# A minibinder against a HicB family protein

The starting design is an 81-residue minibinder that lays its third and fourth helices against a putative RNase H-like HicB family nuclease from Actinomycetes. All structures and effects on binding described here come from computer prediction, not laboratory measurement.

Target: MSTYQAVAEREGAWWAVTVPELPGVFTQGRTWAQAQEMARDAIASMLDVDPEHVDVELVPILPDHGETAIEALQAARDRKRAAVAAEAQAMRDAIDRLKAAGVSVRDAGAILGISYQRVSQLSAGSSG

Starting binder: MSEFIERIIELISEKLPEGSEEEVADELREIYREFPDDDFDDDILESLKIWFRRGRKVVKTPEMMEKFLKQLKRFLERFLR

The binder's helix 3 lies along the target's strand residues Trp14, Phe26, Thr27 and Gln28. Helix 4 reaches some of the same residues, as well as Gln34, Met38, Asp41 and Met46 on the target's helical side. Each variant below makes one swap in the parent sequence, meaning the best design up to that point.

## The surface around the target's Trp14 and Gln28

The binder's Ser47, in helix 3, rests against the target's Trp14 and hydrogen-bonds to Gln28. Does S47F improve predicted recognition of the target?

Result: No, predicted recognition worsens, and the parent sequence stays. The model cannot place this variant on the target with confidence. Phenylalanine has no hydroxyl for Gln28 and is probably too bulky for the space a serine fills.

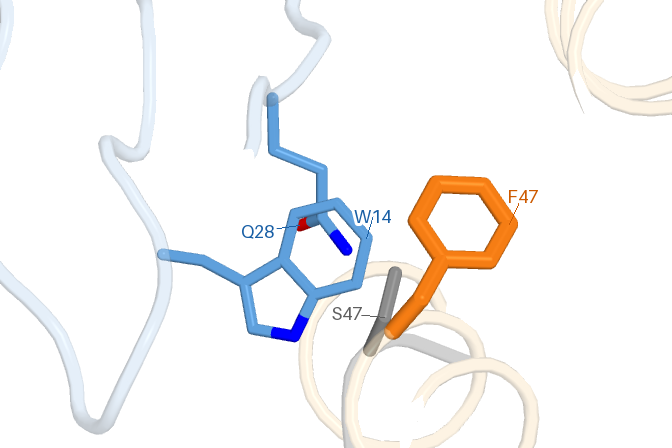
Close-up of S47F with the target's Trp14 and Gln28, showing the old side chain in gray, the new one in orange and target residues in blue. Dashes in these pictures mark polar contacts in a single prediction; the text follows the consensus of the predictions, so the two can differ.

In helix 4, the binder's Phe75 sits against the target's Trp14, Gln28 and Met38. Does F75L weaken or strengthen the modelled grip?

Result: It weakens the modelled grip and is dropped. No reliable binding arrangement emerges. Leucine is still hydrophobic, but it may be unable to span these residues as a flat ring does.

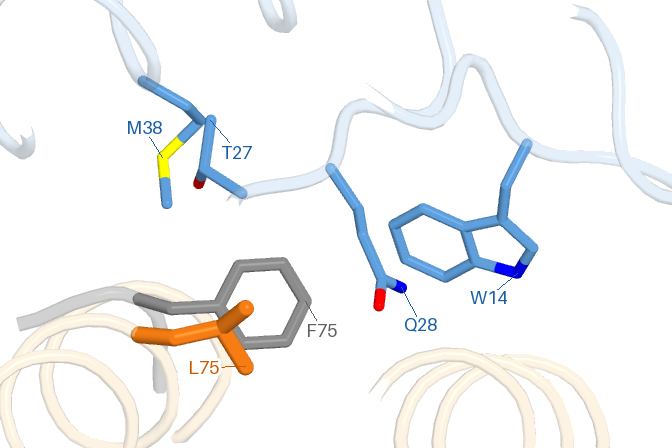
Close-up of F75L with the target's Trp14, Thr27, Gln28 and Met38.

S47I puts isoleucine where the binder's serine meets the target's Trp14 and Gln28. Does it tend to improve or spoil predicted binding?

Result: It tends to spoil predicted binding, so Ser47 stays. The binder's placement is again uncertain. Though smaller than phenylalanine, isoleucine also adds bulk and removes the hydrogen bond, and either change could be responsible.

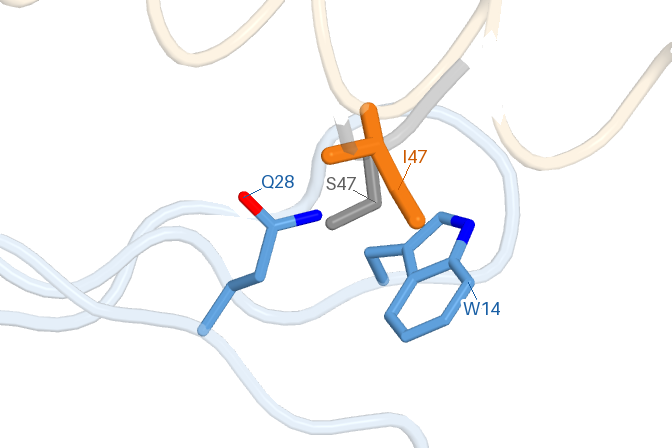
Close-up of S47I with the target's Trp14 and Gln28.

## Along helix 3

The binder's Val58 makes no lasting contact with the target. Does the V58I variant lose or gain predicted affinity?

Result: It gains predicted affinity and becomes the parent sequence. Ile58 packs against the target's Gly24 and Phe26, and the binder's Gln71 picks up a hydrogen bond to the Gly24 backbone. The extra carbon seems to give just enough reach to close a gap beside the aromatic ring.

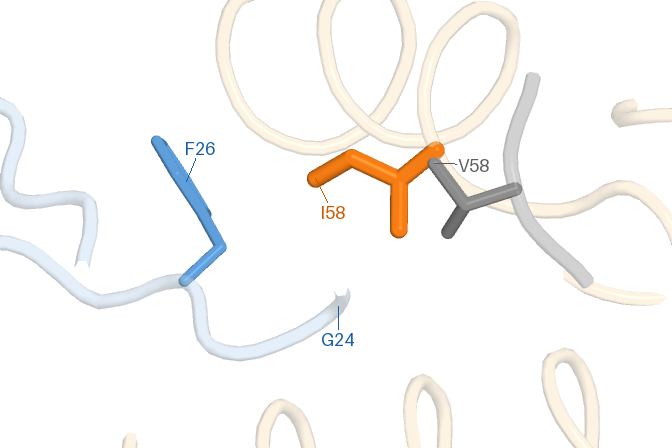
Close-up of V58I with the target's Gly24 and Phe26.

In this parent, the binder's Glu46 touches the target's Gly12 and hydrogen-bonds to the backbone of Ala13. Does E46M improve recognition in the model?

Result: No, modelled recognition is about the same, and the swap is not kept. Met46 of the binder finds no steady partner on the target. Glutamate's contacts apparently add little, perhaps because water can satisfy the same polar groups.

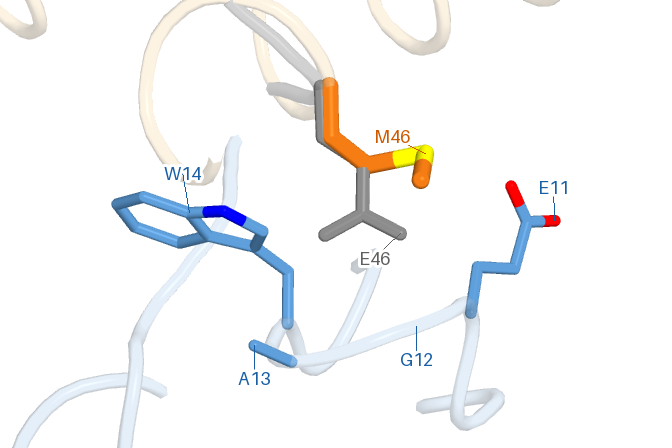
Close-up of E46M with the target's Glu11, Gly12, Ala13 and Trp14.

The binder's Asp41 forms a salt bridge with the target's Arg30 in the starting design, but only grazes it in the current parent. Is D41A expected to loosen or tighten the grip?

Result: Neither; the expected grip is essentially unchanged, and the parent sequence stands. Alanine makes no consistent target contact, while the binder's Ile50 gains one with the target's Trp14. So marginal a charge pair probably has little to lose.

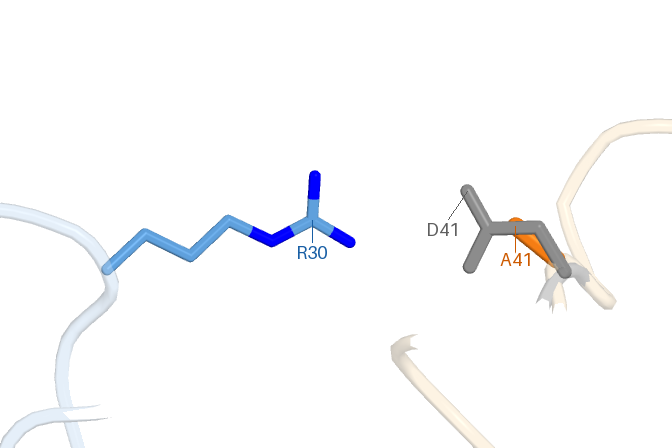
Close-up of D41A with the target's Arg30.

S47Y replaces the binder's serine, still against the target's Trp14 and bonded to Gln28, with a ring that carries its own hydroxyl. Does computed binding improve or suffer?

Result: Computed binding suffers severely, and the variant is discarded. The model finds no dependable position for the binder. Tyrosine's hydroxyl lies much farther from the backbone than serine's, so it is unlikely to make the same bond. Together with the phenylalanine and isoleucine variants, this suggests a tight space.

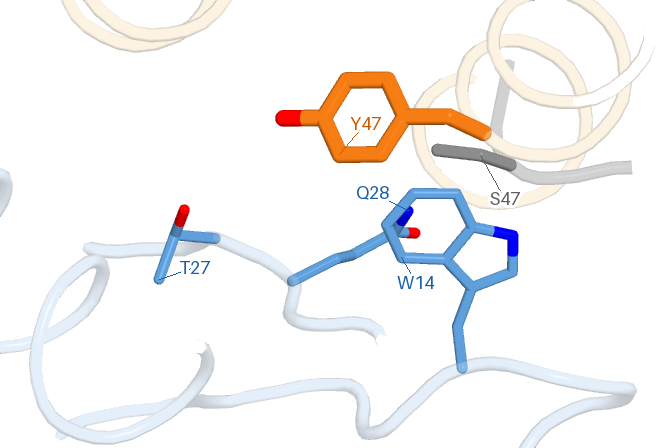
Close-up of S47Y with the target's Trp14, Thr27 and Gln28.

## Helix 4, from the target's Met38 to its Gly24 loop

The binder's Arg78 leans on the target's Met38. Does R78Y lose or gain predicted affinity relative to the parent sequence?

Result: It gains predicted affinity and is carried forward alongside V58I. Tyr78 also packs on Met38, and a rigid aromatic ring plausibly suits methionine better than a flexible, charged chain does. Helix 3 adjusts too: the Ser47 backbone bonds to the target's Gln28 and Ile50 meets the target's Trp14, while Trp51 gives up a hydrogen bond to Gln28.

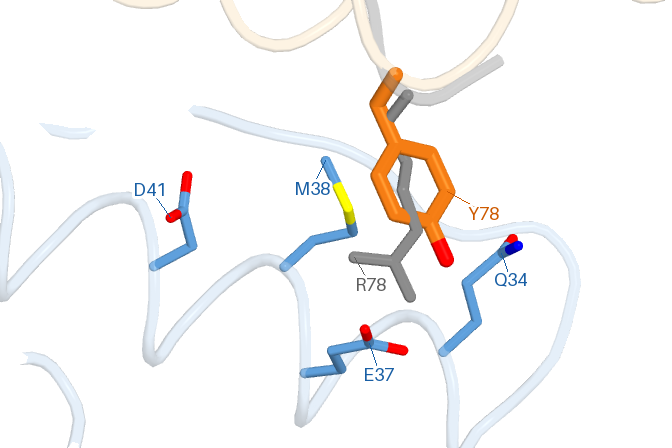
Close-up of R78Y with the target's Gln34, Glu37, Met38 and Asp41.

The binder's Phe68 packs against the target's Phe26. Does F68L bring better predicted recognition?

Result: No, predicted recognition worsens, so Phe68 stays. Leucine only brushes Phe26, and a new contact between the binder's Met64 and the target's Pro23 does not make up the difference. The likely cost is the lost packing between aromatic rings.

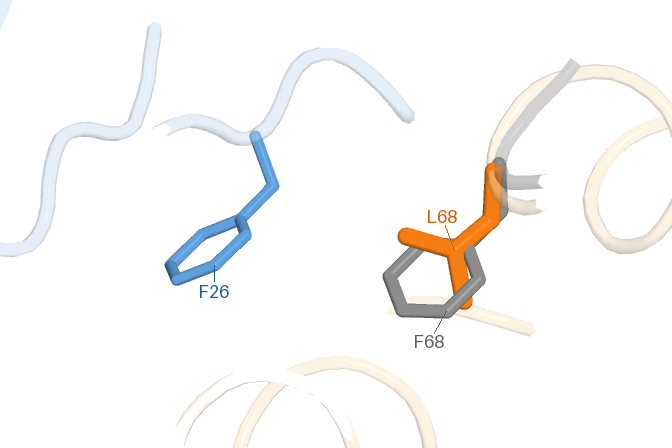
Close-up of F68L with the target's Phe26.

The binder's Gln71 hydrogen-bonds to the backbone of the target's Phe26. Does Q71S weaken or strengthen the modelled grip?

Result: It strengthens the modelled grip and joins the parent sequence. Ser71 itself only lightly touches the target's Val25, Phe26 and Met46. However, the binder's Met64 now packs on the target's Pro23 and Gly24, and its Lys67 on Gly24, while its Glu46 loses contact with Ala13 and Trp14. A shorter side chain may let helix 4 settle closer to the loop, outweighing the lost hydrogen bonds.

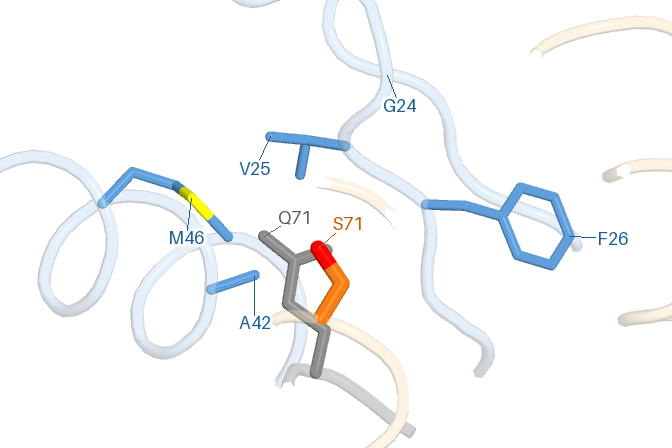
Close-up of Q71S with the target's Gly24, Val25, Phe26, Ala42 and Met46.

With V58I, R78Y and Q71S in place, the binder's Phe75 still lies against the target's Trp14, Gln28 and Met38. Does F75L improve or spoil predicted binding in this setting?

Result: It tends to spoil predicted binding here too, and is set aside. This time the binder has a defined position, with Leu75 against the target's Thr27 and Gln28 but away from Trp14 and Met38. The binder's Asp43, Ile44 and Ser47 also lose contacts with Trp14, although its Glu46 regains Ala13 and Trp14, and its Trp51 bonds to Gln28 again. The phenylalanine ring appears to help seat both helices around the tryptophan.

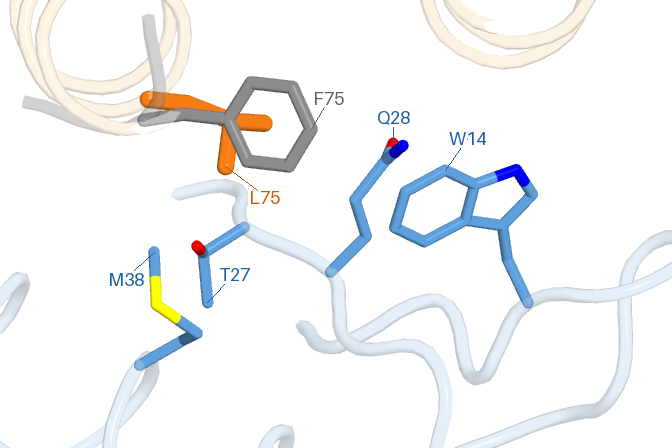
Close-up of F75L in the updated parent, with the target's Trp14, Thr27, Gln28 and Met38.

The binder's Met64 rests on the target's Pro23 and Gly24. Does the M64T variant lose or gain computed affinity?

Result: The model shows neither gain nor loss, and Met64 remains. Threonine touches the same loop residues, and the binder's Ser71 forms a hydrogen bond to the target's Phe26 backbone. This contact does not seem to need methionine's length.

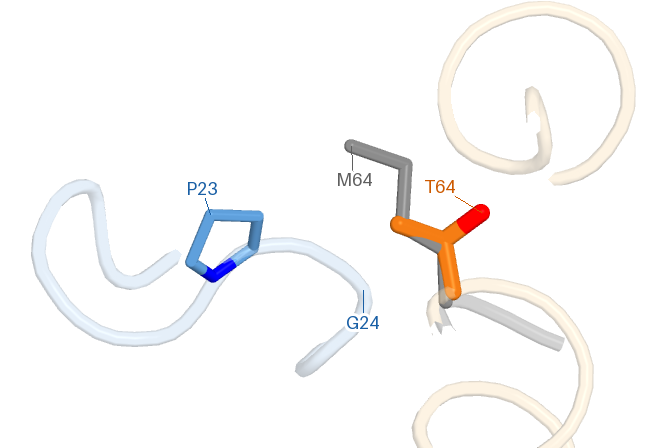
Close-up of M64T with the target's Pro23 and Gly24.

The binder's Lys67 lies across the target's Gly24, Val25 and Met46. Does K67R improve predicted recognition?

Result: No, predicted recognition is essentially unaffected, so lysine is retained. Arginine keeps those contacts, extends to the target's Leu22 and Pro23, and hydrogen-bonds to the Pro23 backbone. The contacts alone do not explain why this brings no benefit.

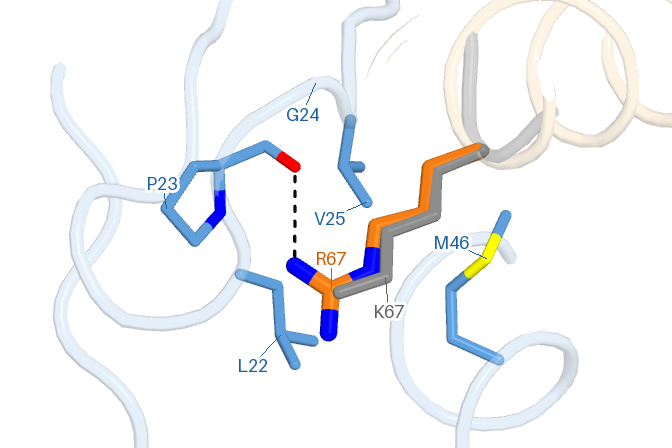
Close-up of K67R with the target's Leu22, Pro23, Gly24, Val25 and Met46.

## Around the target's Trp14 and Glu11

F75Q puts a polar amide where the binder's phenylalanine meets the target's Trp14, Gln28 and Met38. Is the grip expected to weaken or strengthen?

Result: It is expected to weaken, and the parent sequence is unchanged. Gln75 hydrogen-bonds to the target's Thr27 and Gln28 and still touches Met38, but misses Trp14. The binder's Ser47 loses its backbone bond to Gln28, while its Trp51 gains a bond there and its Asp43 touches the target's Arg30. The new polar contacts apparently cannot replace the ring's packing on the tryptophan.

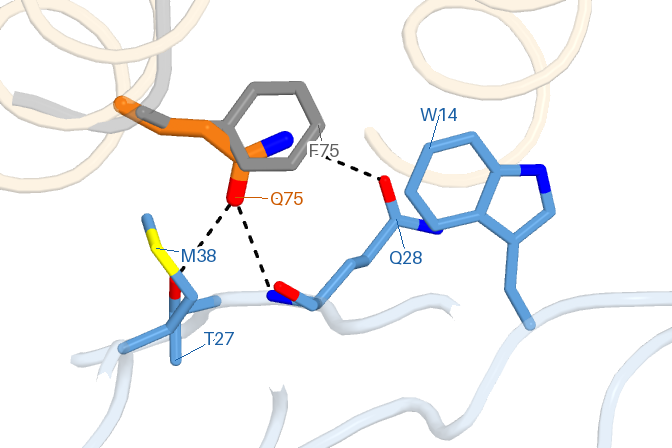
Close-up of F75Q with the target's Trp14, Thr27, Gln28 and Met38.

F75R brings a long, charged side chain to the same site, where the binder's Phe75 touches the target's Trp14, Gln28 and Met38. Does it improve or spoil modelled binding?

Result: It spoils modelled binding by a wide margin and is rejected. Arg75 touches only Met38. The binder's Asp43 and Ile44 let go of Trp14, and Ser47 loses its backbone bond to Gln28. New contacts from the binder's Trp51, Arg54 and Ser71 do not compensate. Like leucine and glutamine, arginine misses Trp14, and placing a charge among largely nonpolar neighbours probably adds to the cost.

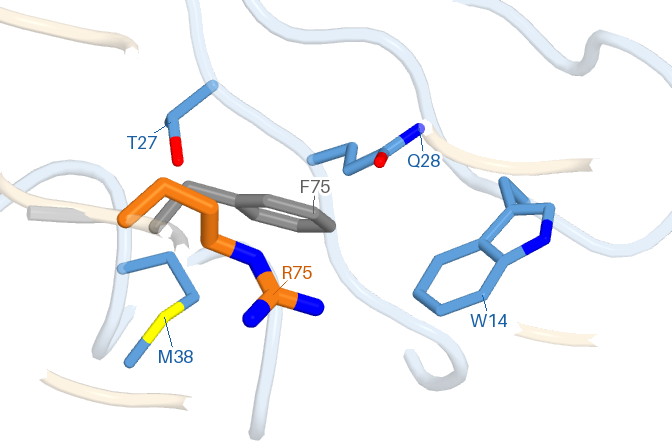
Close-up of F75R with the target's Trp14, Thr27, Gln28 and Met38.

In helix 3, the binder's Arg53 forms a salt bridge with the target's Glu11. Does R53N lose or gain predicted affinity?

Result: Predicted affinity is about level, and Arg53 stays. Asparagine has no steady target contact, while the binder's Asp43 gains packing and a hydrogen bond with the target's Trp14. The salt bridge may be worth little, or these gains may offset its loss.

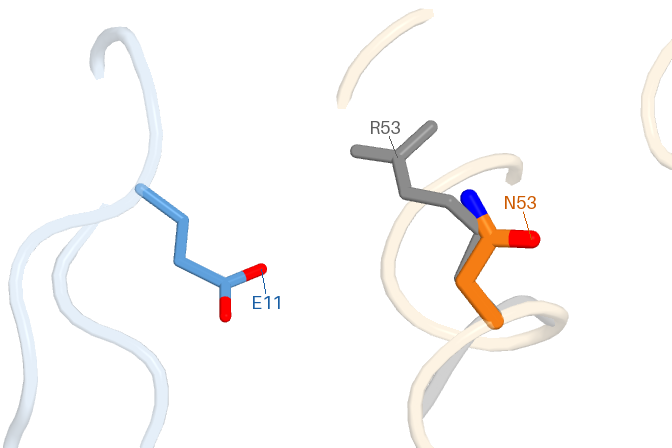
Close-up of R53N with the target's Glu11.

## What the target favors

The best design combines V58I, Q71S and R78Y. Its predicted binding is far better than that of the starting design, and its interface is modelled with confidence.

Final binder: MSEFIERIIELISEKLPEGSEEEVADELREIYREFPDDDFDDDILESLKIWFRRGRKIVKTPEMMEKFLKSLKRFLEYFLR

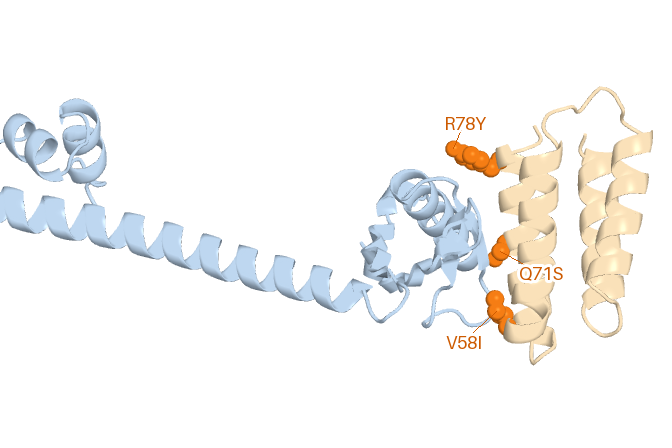
The whole final complex, with the target in pale blue, the binder in pale orange and side chains that differ from the start as orange spheres.

The predictions favor nonpolar packing around the target's Trp14, Phe26 and Met38. The binder does best with phenylalanine at 75 to span Trp14, Gln28 and Met38, and with Phe68 and Ile58 against Phe26. Tyrosine suits position 78, where it covers Met38 and, in the final model, hydrogen-bonds to the target's Glu37. The binder's Ile50, Trp51 and Phe79 add to this packing, though none is varied here.

Small polar side chains are favored where the helices seem to approach closely: serine at binder position 47, bonded to the target's Gln28, and serine at 71, beside the target's Phe26. Binder positions 41, 46, 53, 64 and 67 each tolerate the one swap tried, with no predicted gain.

The predictions argue against larger side chains at binder position 47, against trading the rings at 68 or 75 for leucine, and against glutamine or especially arginine at 75. On this surface, a close fit appears to count for more than an extra hydrogen bond.